Our target is a DUF4178 domain-containing protein, with this sequence: MTRYECPLHGAGVDPARLIGRRVRQVVAAWYRYDGQYTAEPIDLWLIDDLDEVFHLTTGSDWCLMVDDHAPHSGYDMDVYGIVEVAPWTRGSPFVPHAGEPVTAVHERFDADTGRIGLEIVFPTGSVTYGGWRGDLHLVDRSPK

We start from this 63-residue minibinder: NLERQVRTIVKYLGYFIDDDEHIELIKKLLEELKNDPEKAKKYPNLIKEVEIAIKLYEREAKQ

Folding the sequences together gives this model.
């Protein structure tokens, strides 16, 4: 393998399979503790126009993980909070690109961590996800 | 499910509780995983992942 992936999380899905696909639905997971939500999703599922799933999250080793696992249900961690999972229909960075095919994907790697960034390019701009201290983090939206 | 819960606690609980409490909890979780033979056998990569996380958090404490 010439591409350096997350070493502890196994082989994922090649993000290049998104090229030519349209993102039909976004599902997100959100962490809630003591009545407060995380500012960004902790997991994303992109469901494409062939009903295939592209799942994006981070490991505790800060590596950006990709796979094809379907969305799971939310779960209660009792004193440590709750994870809720639901379609993300407002405020998603993918809303401006509805109906557009992905034209390119670009991965970034760090020698110590593995994958640290994924840019998904549409005709009208891009959506880039990376890690920020282990968080799944929207880096910059490039609508131009 | 155990992997998801551990990852969420390790990655995100620190936004809501004191840093010292968070790192102590992470270390406690690591010890519980390592000291349970069934979990240590089933989740060896999760254990390594949490060990890396502890090192990353301790490195960041300098900032």
């Amino acid at each position: 393998m010439t591409r350096y992936e997350c070493p502890l999380h196994g082989a994922g899905v090649d993000p290049a399979r998104l090229i030519g696909r349209r993102v039909r639905q976004v599902v997100a997971a959100w962490y809630r503790y003591d009545g407060q939500y995380t500012a960004e999703p902790i997991d994303l599922w992109l469901i494409d126009d062939l009903d295939e799933v592209f799942h994006l999250t981070t490991g505790s080793d800060w590596c950006l993980m990709v796979d094809d696992h379907a969305p799971h249900s939310g779960y209660d961690m009792d004193v440590y909070g709750i994870v809720e999972v639901a379609p993300w229909t407002r405020g998603s960075p993918f809303v401006p690109h509805a109906g557009e095919p992905v034209t390119a994907v670009h991965e970034r790697f760090d020698a110590d961590t593995g994958r640290i960034g994924l840019e998904i390019v549409f005709p009208t701009g891009s959506v880039t996800y990376g890690g920020w201290r282990g968080d799944l983090h929207l880096v910059d939206r490039s609508p131009k | 499910n155990l992997e998801r819960q551990v990852r969420t606690i390790v990655k995100y609980l620190g936004y809501f509780i004191d840093d010292d409490e968070h790192i102590e909890l992470i270390k406690k979780l690591l010890e519980e995983l390592k000291n349970d033979p069934e979990k240590a056998k089933k989740y060896p990569n999760l254990i390594k992942e949490v060990e890396i996380a502890i090192k990353l958090y301790e490195r960041e404490a300098k900032q």

All the structures and binding effects here are predicted by a model, and none has been measured.

The first step makes three substitutions in the binder: phenylalanine 16 to leucine, leucine 25 to tyrosine and leucine 56 to phenylalanine. The result ranks lower, so the starting sequence remains our working design. Leu16 still meets the target's Tyr31, Tyr33 and Gln36 but loses Thr38. Tyr25 adds a hydrogen bond to target Tyr80, and Phe56 keeps the leucine's neighbours. Losing the ring at 16 may hurt, but we cannot separate the three effects.

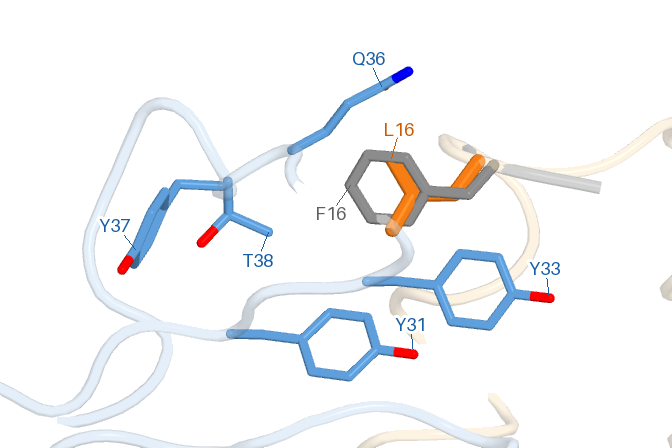
Phenylalanine 16 to leucine, with the old side chain gray, the new one orange, and target Tyr31, Tyr33, Gln36 and Thr38 blue. Only one of the repeated predictions is pictured each time, with dashes for its possible hydrogen bonds; the discussion ignores those that don't recur across predictions.

Next we change glutamine 5 to methionine, and the ranking holds level. Both side chains lie against the target's Tyr75 and Met77, which suggests that this contact does not need an amide. With nothing gained, Gln5 stays.

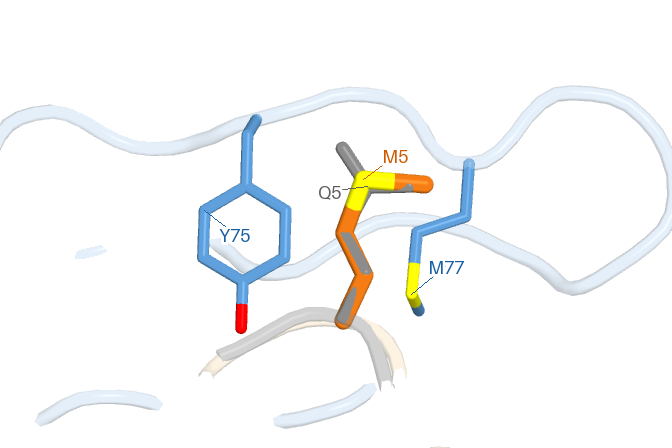
Glutamine 5 to methionine, beside target Tyr75 and Met77.

Changing arginine 4 to leucine also leaves the ranking about the same. Leucine gives up a hydrogen bond to target His72 but still rests against that ring and Tyr75, so the bond appears dispensable. We keep Arg4.

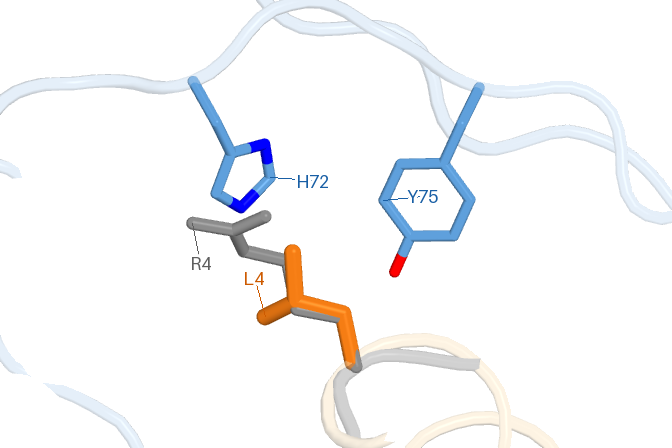
Arginine 4 to leucine, beside target His72 and Tyr75.

Now take isoleucine 9 to tyrosine. By the model, this design is less likely to bind. Isoleucine touches the target's Met77 and Tyr80, while tyrosine holds only Tyr80, and the backbone of binder Arg4 loses its hydrogen bond to target Tyr75. Perhaps the larger ring disturbs how the first helix sits.

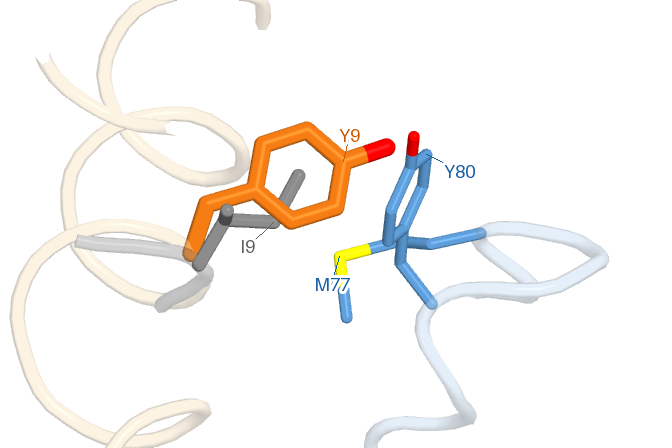
Isoleucine 9 to tyrosine, with target Met77 and Tyr80.

Lysine 11 to histidine ranks lower than the working design. The lysine hydrogen-bonds to both the side chain and the backbone of target Thr58 and lies along Ser60. Histidine trades all that for contact with target Gly134, including a backbone hydrogen bond. A short, rigid ring probably cannot replace an amine on a long, flexible arm.

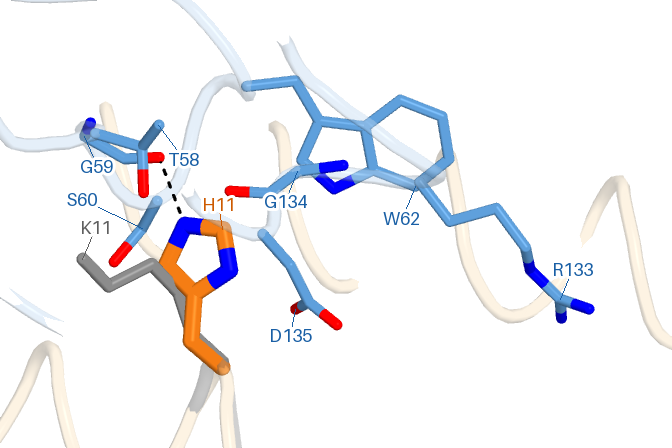
Lysine 11 to histidine, near target Thr58, Ser60 and Gly134.

The next step combines phenylalanine 16 to leucine, glutamate 49 to tyrosine and alanine 53 to glutamine, and the ranking falls. Leu16 again loses target Thr38. Tyr49 still touches target Ser60, but without the glutamate's hydrogen bonds to it or its contacts with His9, Gly59 and Asp61. Gln53 finds no lasting partner, where alanine sat against Ser60. Any of these losses could matter, and we keep none of the substitutions.

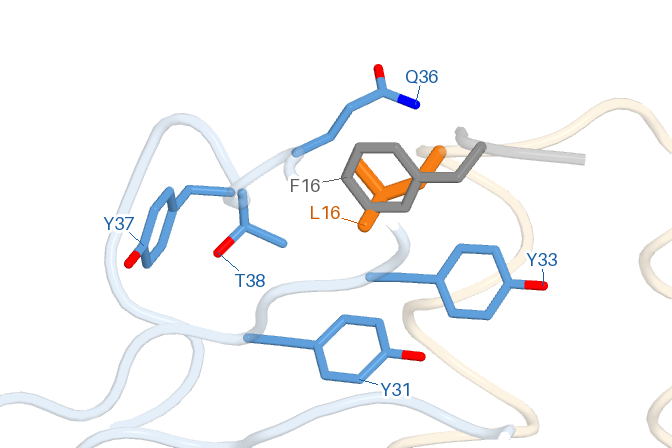
Phenylalanine 16 to leucine, among target Tyr31, Tyr33, Gln36 and Thr38.

We turn to tyrosine 15 to asparagine, which ranks higher and gives us a new working design. The tyrosine both leans on target Asp135 and hydrogen-bonds to it, and asparagine keeps the bond with much less bulk. Nearby, binder Tyr12 gains hydrogen bonds to the target's Thr58 and the backbone of Ile42, although binder Lys11 loses its bond to the Thr58 side chain. The smaller residue may let this part of the helix settle more comfortably.

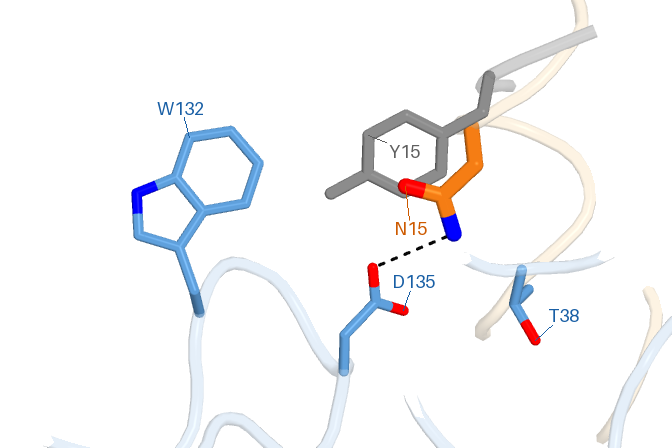
Tyrosine 15 to asparagine, with target Thr38, Trp132 and Asp135.

With Asn15 in place, we change leucine 13 to alanine, and the model finds binding less likely. Leucine rests against target Tyr33, whereas alanine only grazes Tyr31. A methyl group seems too small to cover this aromatic surface, so Leu13 stays.

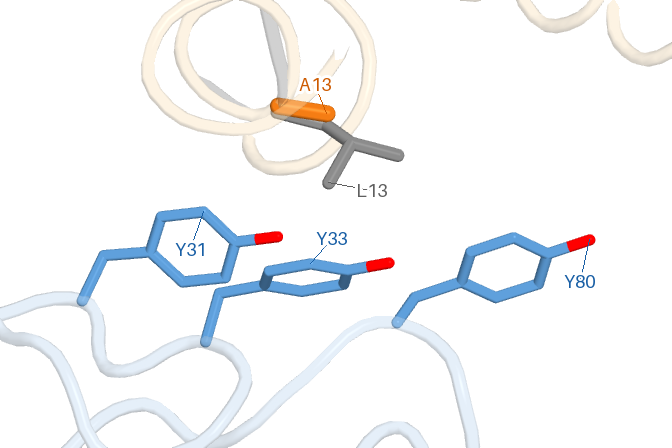
Leucine 13 to alanine, near target Tyr31, Tyr33 and Tyr80.

Glutamine 5 to glutamate makes no real difference to the ranking. Glutamate has nearly the same shape and keeps the contacts with target Tyr75 and Met77. The position appears to tolerate a negative charge without profiting from it, and we retain glutamine.

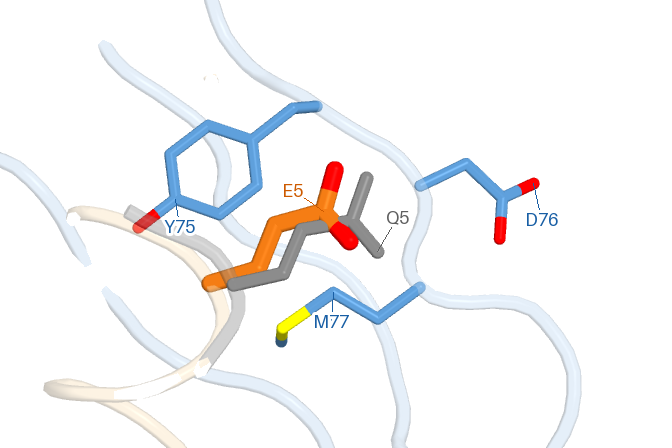
Glutamine 5 to glutamate, beside target Tyr75, Asp76 and Met77.

When we change tyrosine 12 to arginine, the design ranks far lower. The tyrosine sits among the target's Tyr31, Ile42 and Asp135, with hydrogen bonds to Thr58 and the Ile42 backbone. Arginine keeps only the contact with Asp135 and forms no salt bridge to it, while binder Leu13 comes away from target Tyr33. A long, charged side chain seems poorly suited to this partly hydrophobic site.

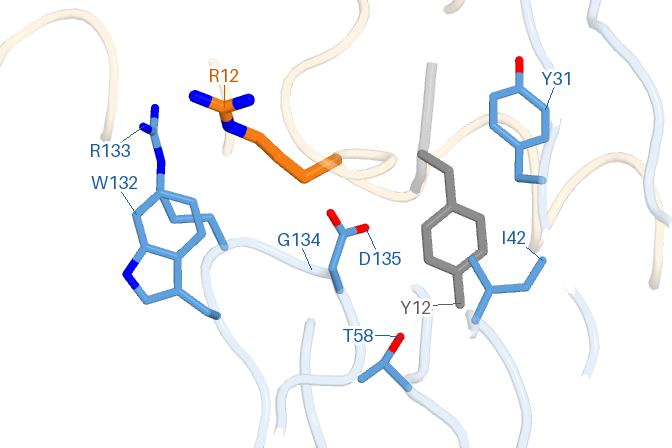
Tyrosine 12 to arginine, among target Tyr31, Ile42, Thr58 and Asp135.

Now we make threonine 8 to methionine, leucine 13 to tyrosine and leucine 56 to phenylalanine together. This combination ranks lower. Met8 extends to the target's Ile42 and Val83 but gives up threonine's hydrogen bond to Tyr75. Tyr13 adds contact with target Tyr80, and Phe56 stays against target Asp61 and Trp62. Touching more of the target is evidently not enough. The missing hydrogen bond may contribute, though this step does not isolate it.

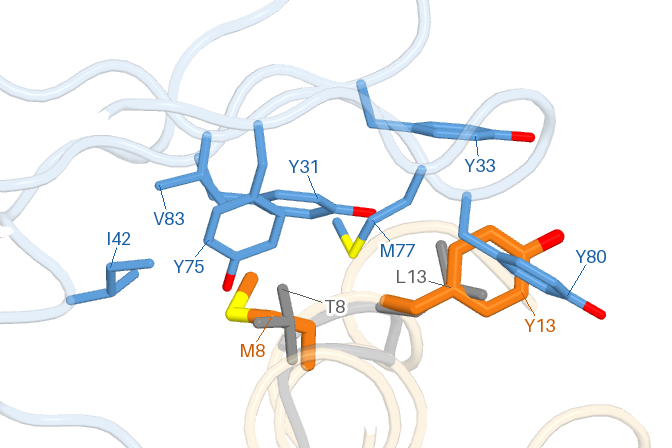
Threonine 8 to methionine and leucine 13 to tyrosine, with target Tyr31, Tyr33, Ile42, Tyr75, Tyr80 and Val83.

Another step joins leucine 13 to arginine, glutamate 49 to leucine and glutamate 60 to methionine. By the model, the variant is far less likely to bind. It cannot be placed reliably on the target, so we have no new contacts to read. In the working design, Leu13 meets target Tyr33, Glu49 hydrogen-bonds to target Ser60, and Glu60 lies against target Trp62. Adding charge at a hydrophobic contact or removing a polar partner could each be costly, but that is conjecture.

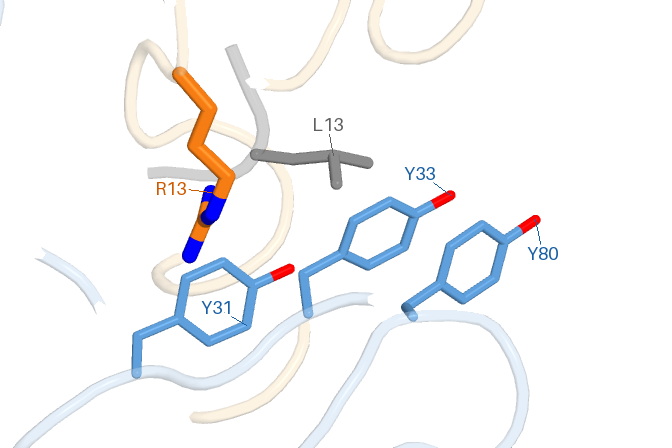
Leucine 13 to arginine, laid onto the working design's pose, with target Tyr31, Tyr33 and Tyr80.

With aspartate 19 to proline, the ranking is essentially unchanged. The aspartate forms a salt bridge with target Arg133, and proline makes no persistent contact. Either the bridge contributes little, or shifts elsewhere offset its loss, such as binder Lys11 regaining its bond to the side chain of target Thr58. Asp19 stays.

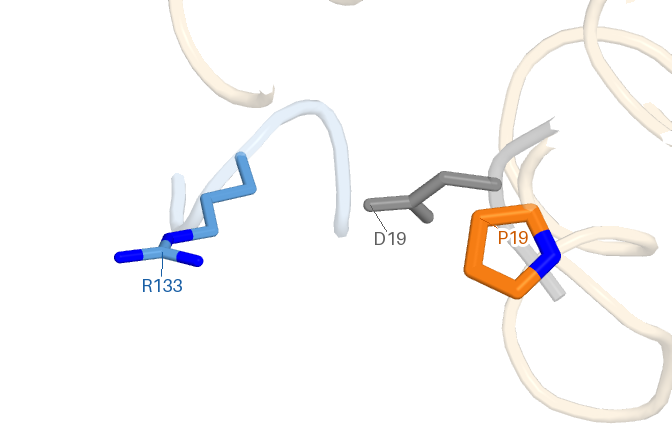
Aspartate 19 to proline, near target Arg133.

Next comes tyrosine 12 to asparagine. The model makes this design more likely to bind, and we carry it forward. Asparagine still touches the target's Tyr31 and Ile42, and it exchanges the tyrosine's hydrogen bonds for new ones to Asp135 and the backbone of Gly134. Binder Lys11 gains a bond to target Thr57, and binder Leu13 now reaches target Tyr31. Set beside the arginine result, this suggests a preference for a compact, neutral group that can make hydrogen bonds.

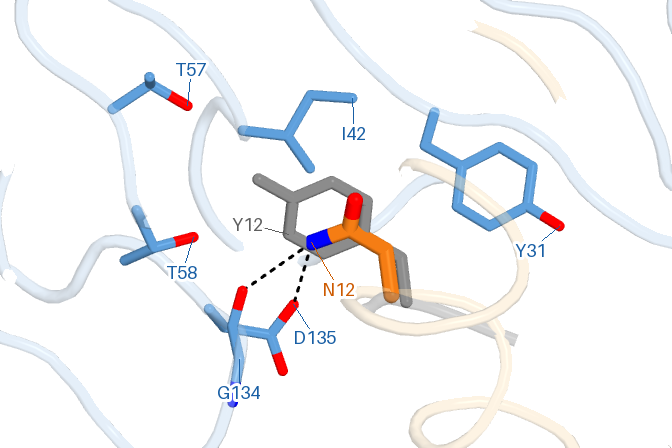
Tyrosine 12 to asparagine, among target Tyr31, Ile42, Gly134 and Asp135.

We then combine arginine 4 to tyrosine, aspartate 18 to proline and lysine 48 to tyrosine. The result ranks higher and becomes the working design. The contacts do not explain why: Tyr4 keeps the target's His72 and Tyr75, Tyr48 keeps target Leu8, and position 18 has no stable partner before or after. The rings might fit their neighbours better, or proline might stiffen its loop, but we cannot credit any one substitution.

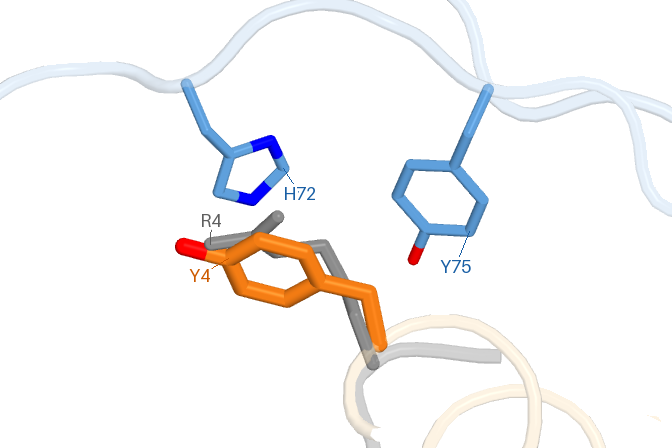
Arginine 4 to tyrosine, beside target His72 and Tyr75.

From there, glutamine 5 to alanine ranks far lower, and we keep Gln5. Alanine still touches target Met77 but no longer reaches Tyr75. Methionine and glutamate both kept that contact and were tolerated in earlier designs, so length seems to matter more here than polarity.

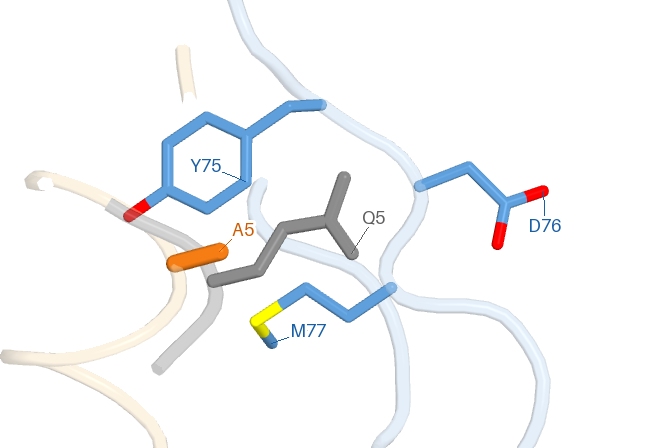
Glutamine 5 to alanine, beside target Tyr75, Asp76 and Met77.

The best design therefore carries Tyr4, Asn12, Asn15, Pro18 and Tyr48. It ranks far higher than the start, and its interface is predicted with confidence. Here is its sequence: NLEYQVRTIVKNLGNFIPDDEHIELIKKLLEELKNDPEKAKKYPNLIYEVEIAIKLYEREAKQ

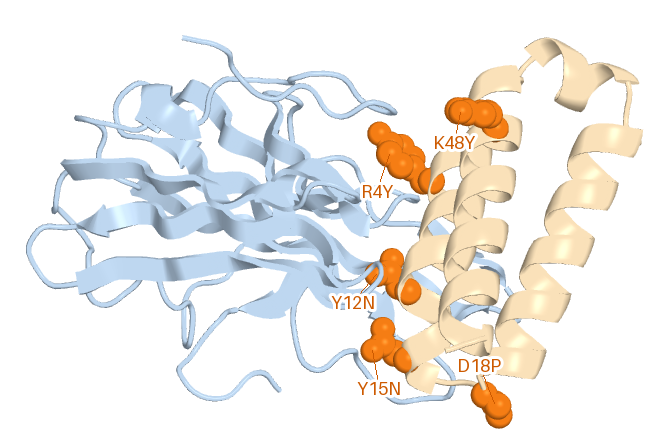
The whole final complex, with the target pale blue, the binder pale orange, and side chains that differ from the start as orange spheres.

So what does this target want from a binder? The predictions favor an interface carried mainly by the first helix, with a polar centre. Compact asparagines at 12 and 15 hydrogen-bond to target Asp135, and a lysine at 11 reaches the target's Thr57 and Thr58. Around that centre they favor Ile9, Leu13 and Phe16 against the target's Tyr80, Tyr31 and Tyr33, and a side chain at 5 long enough to span target Tyr75 and Met77. Position 4 is more permissive. The best design also keeps hydrogen bonds from Thr8 to target Tyr75 and from Glu49 to target Ser60, though these positions, like 16, were only changed in combinations. The rest of the fourth helix lends support at the target's Leu8, Asp61 and Trp62.

The predictions disfavor trimming 5 or 13 to alanine, and placing tyrosine at 9, histidine at 11 or arginine at 12. They reward side chains whose size and hydrogen bonding suit each site, and extra bulk or extra contact is no guarantee of a higher rank.